The target was a MarR family transcriptional regulator from Mycoplasmatota.

Target sequence: MTEVHVLEAIRNSSIPTMGSVAQKLRVTLGTLTTSVNVLVRKNYVTRYRDETDRRKVYLKLTDSAKEVLKAHDEFHDEMIDSMFKDLELEKDEVLMKSLENISQYFKSHY

Starting binder: QSREEYLDELADQQIFVAEDLREIYKDDPKKRAKLEIIIRVTKEAKENKDYDMLDKNSEHAKMMVAHYLSLQ

Co-folded model of the target and the binder:
């Protein structure tokens, strides 16, 4: 479990508690605590509690973590697009139209 | 290492990377759809021993895949 995978799990959780993020990563709370302690020390993650339910610890990404994730997303995008282009699938008009329709639907609803 | 052995190994690397990225981007339908196609087309070419299809990878794509794997 890499530091980037922990940051991605926090970003992708609608309610990023220690419990929900641990479940998403399929690790124990103890394992996640160790990783989060490192990320907090590196100023990538902060913890906070909801004032109405102090038993829940929420995780939040700092701006530094968001910059790390953006750089990784850009590298991943370039790699995906390069592999896809090498298969020459980008010229399949029916397939590309289907990908556009899927993307537009999710932008309008999320 | 023969051409076929090299291309089989390259195909395995690309499938591994694409499957890993599919999990990372499972909530991004456009990226997920591209990755599913990459996985399916590459697996089919490997099963069919279509080495001309497997040999289409650019040096840039090969370098990025190797770099990703070095970080795992």

All structures and binding outcomes described here were computed, not measured.

## Trial 1

Relative to the starting design, Pro29Asn, Met53Gln and Ser58Arg together were predicted to bind worse, and were dropped. In binder helix 2, Asn29 gave up proline's packing against target Phe106, while Arg58 lost the loop serine's hydrogen bonds to target Asp86. Either loss could have mattered. Binder position 53 only grazed target Leu87 before and after.

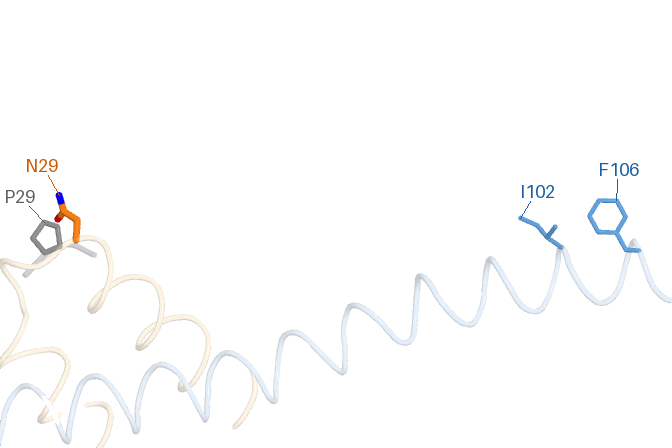
Pro29Asn near target Ile102 and Phe106, with the old side chain gray, the new one orange and target residues blue. Dashes in these pictures mark polar contacts in a single prediction; a bond that most other predictions lack is treated as absent in the text.

## Trial 2

With His60Asn, Met64Pro and Val65Ile, the binder's predicted grip was about the same, so the incumbent stayed. Loop residue 60 exchanged a hydrogen bond to target Glu78 for bonds to Asp86. In binder helix 4, Pro64 surrendered methionine's packing across target Phe75, Glu78 and Met79, and residue 65 shifted from target Met79 to Met83. Gains and losses may have cancelled.

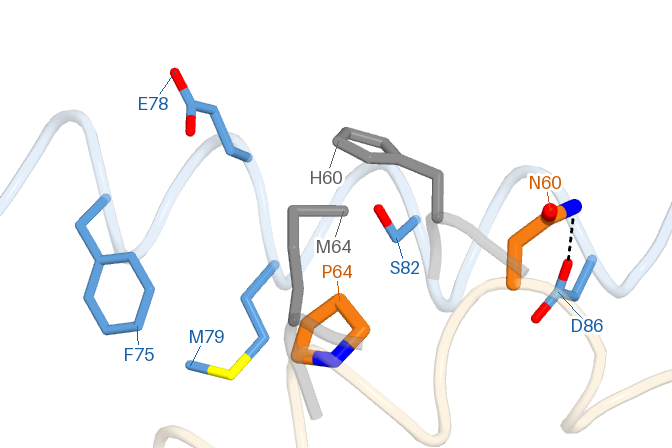
Met64Pro and His60Asn beside target Phe75, Glu78, Met79, Ser82 and Asp86.

## Trial 3

Met64Pro and Val65Ile were next tried as a pair: predicted binding held, and the incumbent remained. Binder Pro64 rested against target Met79, and Ile65 against target Met83. The binder's loop backbone gained hydrogen bonds to target Asp86 even with His60 retained, so His60Asn had apparently added little.

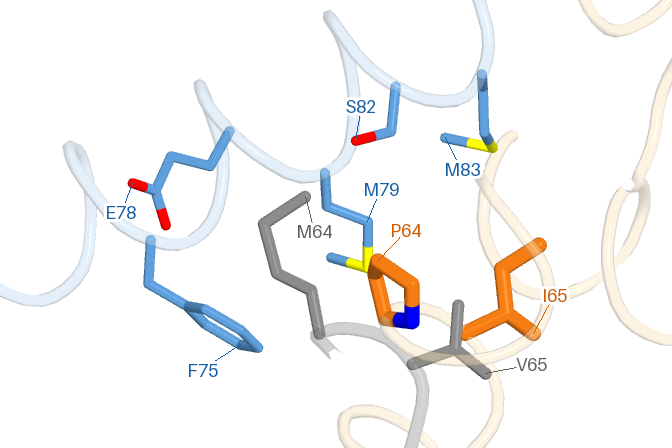
Met64Pro and Val65Ile beside target Phe75, Glu78, Met79 and Met83.

## Trial 4

Against the incumbent, Ala61Ser with Val65Ile was predicted to bind far worse and was discarded. No reliable complex emerged. The original helix 4 residues had contacted target Ser82 and Met79, respectively. A polar hydroxyl may have fitted poorly at binder position 61, although Ile65 had been tolerated only alongside Pro64 and could not be cleared.

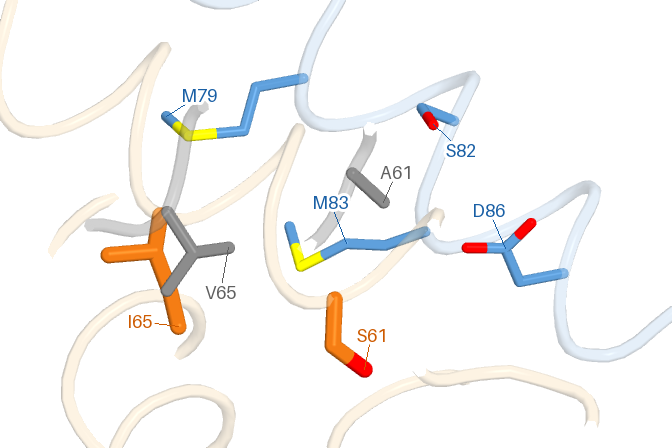
Val65Ile and Ala61Ser overlaid on the incumbent's pose, near target Met79, Ser82, Met83 and Asp86.

## Trial 5

With Ala33Lys and Lys34Met, the binder was expected to grip far worse, and neither was kept. Its placement on the target became uncertain. In helix 2, Ala33 had merely brushed target Leu99, but Lys34 had lain across target Ile80, Phe84 and Leu99 while pairing with Asp81. Methionine could mimic lysine's hydrocarbon stem but not its charge, a plausible part of the loss.

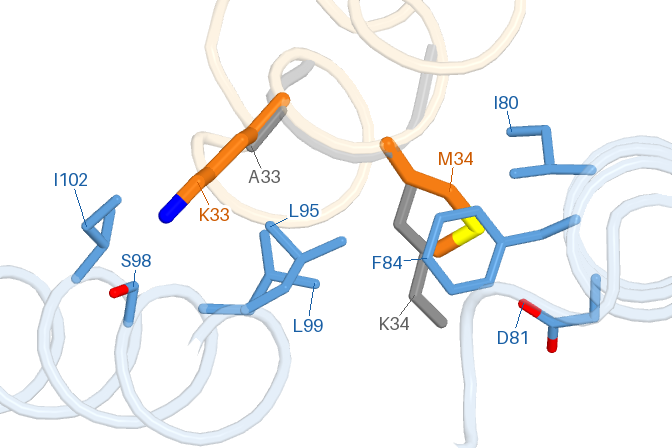
Lys34Met and Ala33Lys overlaid on the incumbent's pose, near target Ile80, Asp81, Phe84 and Leu99.

## Trial 6

The mutations were Lys31Pro and Val65Ile: predicted binding worsened sharply, and both were dropped. There was no trustworthy bound structure to inspect. Proline could not maintain binder Lys31's salt bridge to target Asp77 and might have disturbed helix 2, though its effect was not separated from that of Ile65 in helix 4.

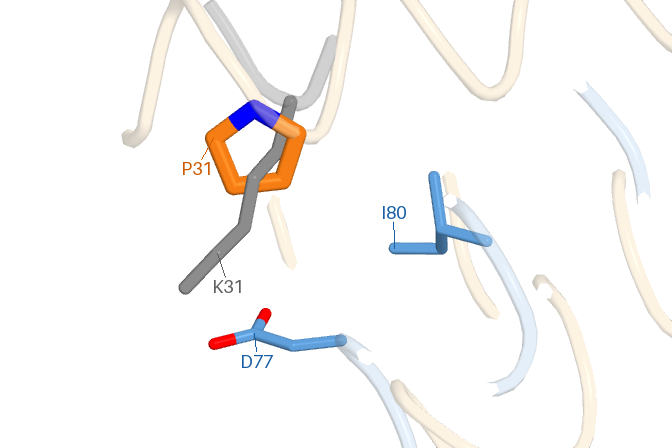
Lys31Pro overlaid on the incumbent's pose, near target Asp77 and Ile80.

## Trial 7

Tyr25His, Ala61Glu and Met64Leu were predicted to bind about as well as the incumbent, which stayed. Binder loop residue His25 kept tyrosine's contacts with target His76 but lost Asp73. In helix 4, Glu61 extended its packing to target Met83 and Asp86, at the price of bringing like charges together. Binder Leu64 preserved methionine's contacts, as suited another hydrophobic side chain.

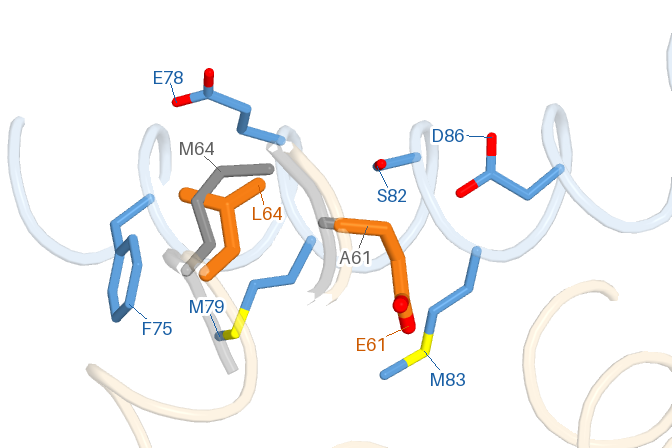
Met64Leu and Ala61Glu beside target Phe75, Met79, Ser82, Met83 and Asp86.

## Trial 8

With Pro29Tyr and Ile37Ala, the modelled binder gripped better and became the incumbent. In helix 2, Tyr29 met target Phe106 as proline had, now with an aromatic ring. The smaller Ala37 retained target Leu89 and Leu95 but no longer reached Phe84. Binder Lys30 also gained a hydrogen bond to target Ser103. Aromatic packing or an easier fit for the helix could have explained the gain.

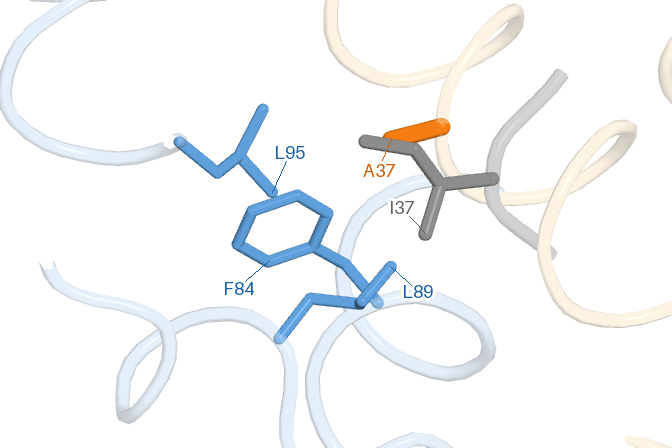
Ile37Ala beside target Phe84, Leu89 and Leu95.

## Trial 9

Leu35Val and Gln72Arg came next: computed binding fell steeply, and the pair was rejected. Binder Val35 in helix 2 still touched target Ile80, and terminal Arg72 lost only glancing contacts. Farther away, binder Tyr25 lost its hydrogen bonds to target Asp73 and His76. This suggested a shifted interface, which the local changes did not readily explain.

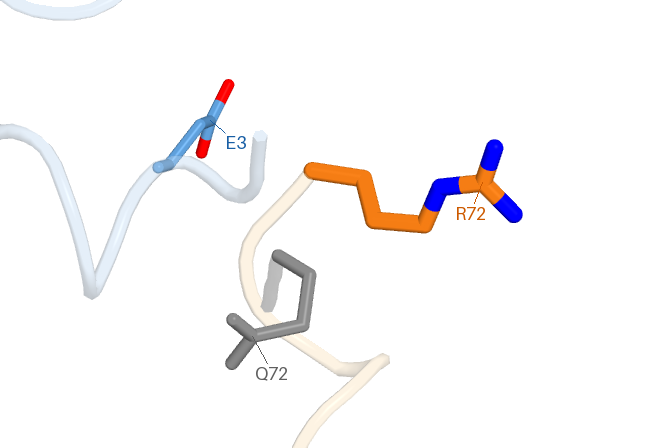
Gln72Arg near target Glu3, with the old binder overlaid on the new pose.

## Trial 10

Relative to the incumbent, Tyr29Arg with Val41Glu was predicted to bind far worse and was set aside. The complex could not be modelled with confidence. Both mutations put charges at helix 2 positions that had faced hydrophobic target residues, Phe106 and Leu87 respectively, where shedding water would probably have been costly.

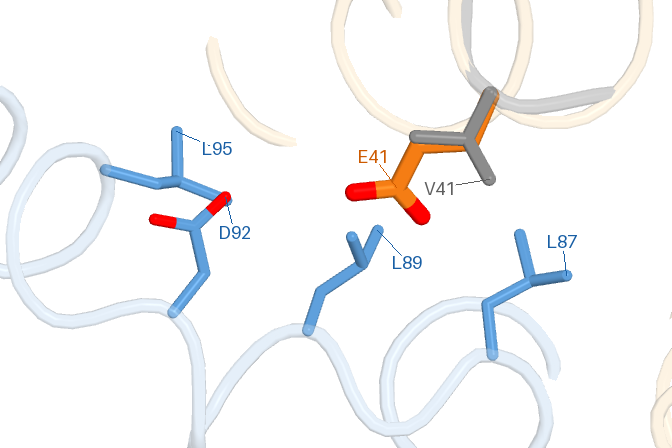
Val41Glu overlaid on the incumbent's pose, near target Leu87, Leu89, Asp92 and Leu95.

## Trial 11

With Lys26Pro and Ser58Asp, the predicted grip was far better, and both loop mutations were carried forward. Binder Lys26 had sat near the like charge of target Lys24; proline removed that repulsion, nestled against target Asn12 and may have stiffened the loop. Binder Ser58 had no stable contact by this stage, whereas Asp58 made a backbone hydrogen bond to target Asp86 despite their shared charge. Neither mutation's contribution was isolated.

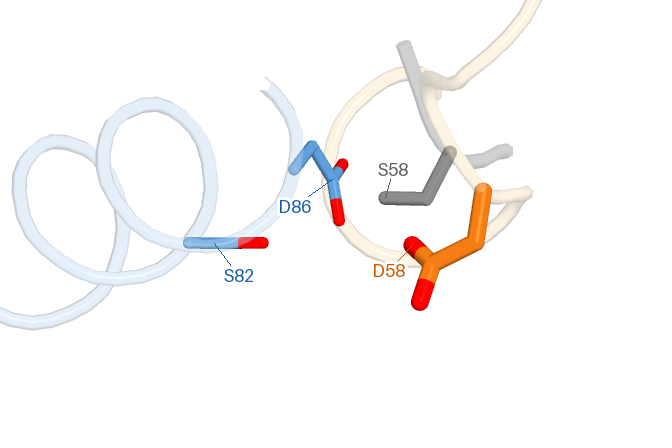
Ser58Asp beside target Ser82 and Asp86.

## Trial 12

This trial combined Gln14Val, Lys56Ile and Asn57Leu: predicted binding worsened, and the incumbent stayed. Val14 in binder helix 1 kept contact with target Met83. Loop residues Ile56 and Leu57 leaned on target Asp86 and Leu87, but Lys56's salt bridge to target Glu88 disappeared, as did binder Asp58's backbone hydrogen bond. The new packing seemed a poor substitute for these polar links.

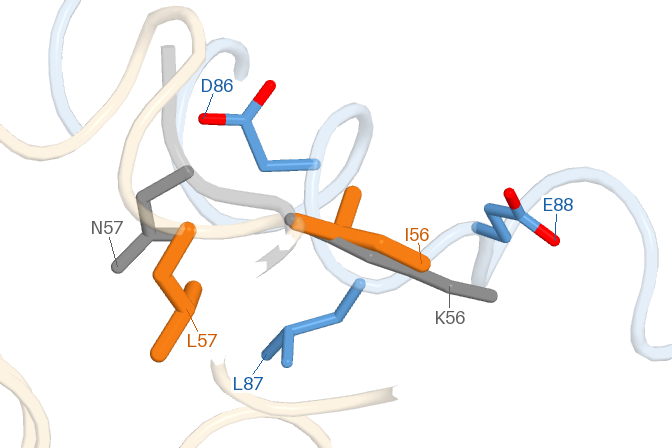
Lys56Ile and Asn57Leu beside target Asp86, Leu87 and Glu88.

## Trial 13

Compared with the incumbent, Ile38Thr, Met64Ile and Leu71Ile were predicted to bind far worse and were discarded. No dependable pose was found. Ile38 in binder helix 2 had sat among target Met83, Phe84 and Leu87, so the smaller, polar threonine was a likely culprit, though unproven. In binder helix 4, position 64 had tolerated other replacements, and Leu71 had scarcely reached the target.

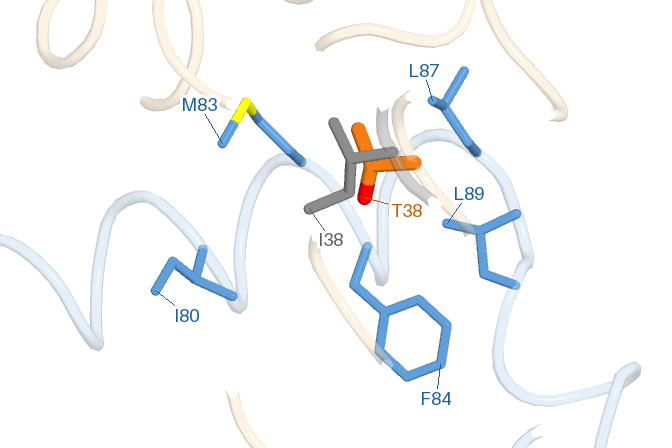
Ile38Thr beside target Ile80, Met83, Phe84, Leu87 and Leu89.

## Trial 14

With Lys30Glu, Glu59Ser and His60Gly, the binder was predicted to grip better and became the incumbent. Loop residue Glu59 had made no lasting contact, whereas Ser59 hydrogen-bonded to target Asp86 and the backbone of Ser82. Binder positions 30 and 60 lost hydrogen bonds to target Ser103 and Glu78, respectively, while binder Glu23 gained a salt bridge to target Arg26. Small serine and flexible glycine may have let the loop settle closer, but the mutations were only tested together.

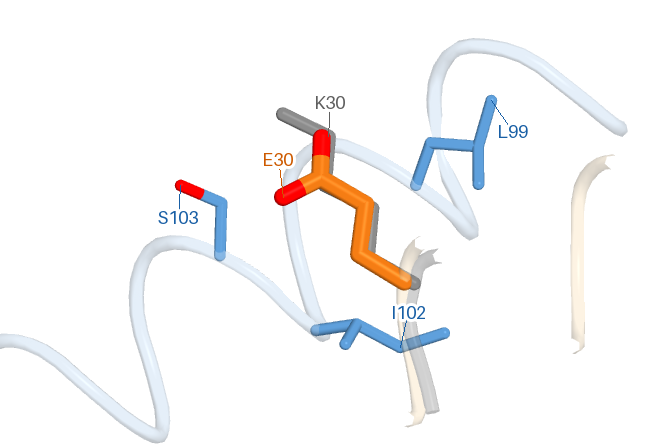
Lys30Glu beside target Leu99, Ile102 and Ser103.

## Trial 15

Lys34Glu, Lys56Thr and Met64Asn were introduced together: expected binding worsened greatly, and none was kept. No convincing complex remained. The binder's lysines had paired with target Asp81 and Glu88, and Met64 had covered target Phe75 and Met79. Lost salt bridges, an acid facing target Asp81 and reduced hydrophobic cover could all have contributed.

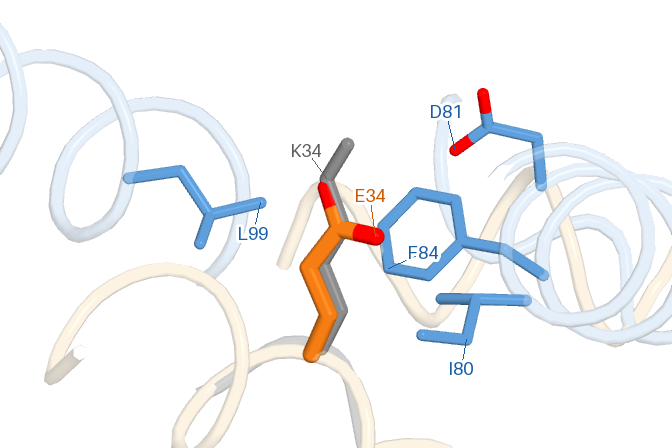
Lys34Glu overlaid on the incumbent's pose, near target Ile80, Asp81, Phe84 and Leu99.

## Trial 16

Relative to the incumbent, Lys56Arg with Ser59Lys was predicted to bind worse and was dropped. In the binder loop, Arg56 kept the salt bridge to target Glu88, though not the packing. Lys59 lost all of serine's contacts with target Ser82 and Asp86, probably the greater cost. Binder Asp20 and Glu23 also lost their links to target His5 and Arg26.

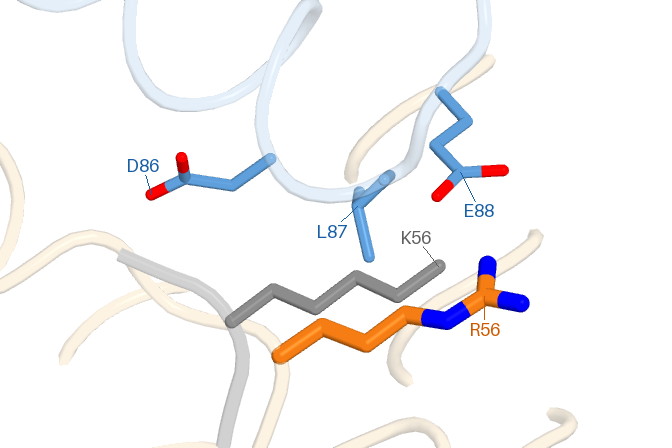
Lys56Arg beside target Asp86, Leu87 and Glu88.

## Final design

The best design came from trial 14 and was predicted to bind far better than the start, with a confidently modelled interface. It carried Lys26Pro, Pro29Tyr, Lys30Glu, Ile37Ala, Ser58Asp, Glu59Ser and His60Gly.

Final binder: QSREEYLDELADQQIFVAEDLREIYPDDYEKRAKLEAIIRVTKEAKENKDYDMLDKNDSGAKMMVAHYLSLQ

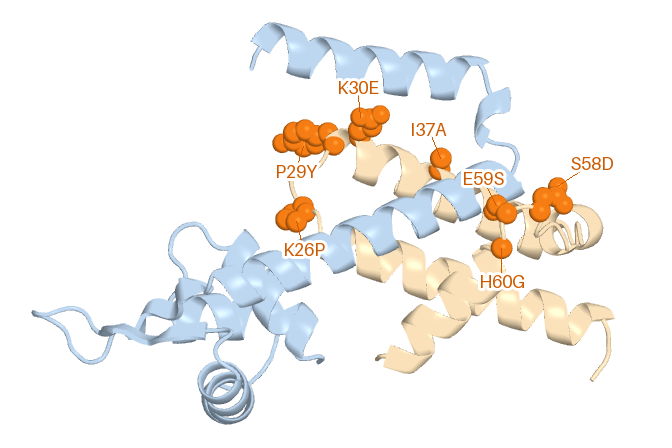
The final complex, with the target pale blue, the binder pale orange and side chains changed from the start as orange spheres.

The predictions favored hydrophobic cover along the target's helices. Binder Leu35, Ile38 and Val41 met target Ile80, Met83, Phe84, Leu87 and Leu89, while binder Val17, Leu21, Met64, Val65 and Tyr68 surrounded target Met79. Alanine sufficed at binder positions 37 and 61, and tyrosines at 25 and 29 faced target His76 and Phe106.

Around that core, they favored positive charges at binder positions 31, 34 and 56, opposite target Asp77, Asp81 and Glu88. The preferred binder loops had proline at 26 and a small hydrogen-bonding residue at 59, next to target Ser82 and Asp86.

Judging from combined mutations, the predictions argued against removing those salt bridges, placing polar or charged side chains at binder positions 38 and 41, or putting a long side chain at 59.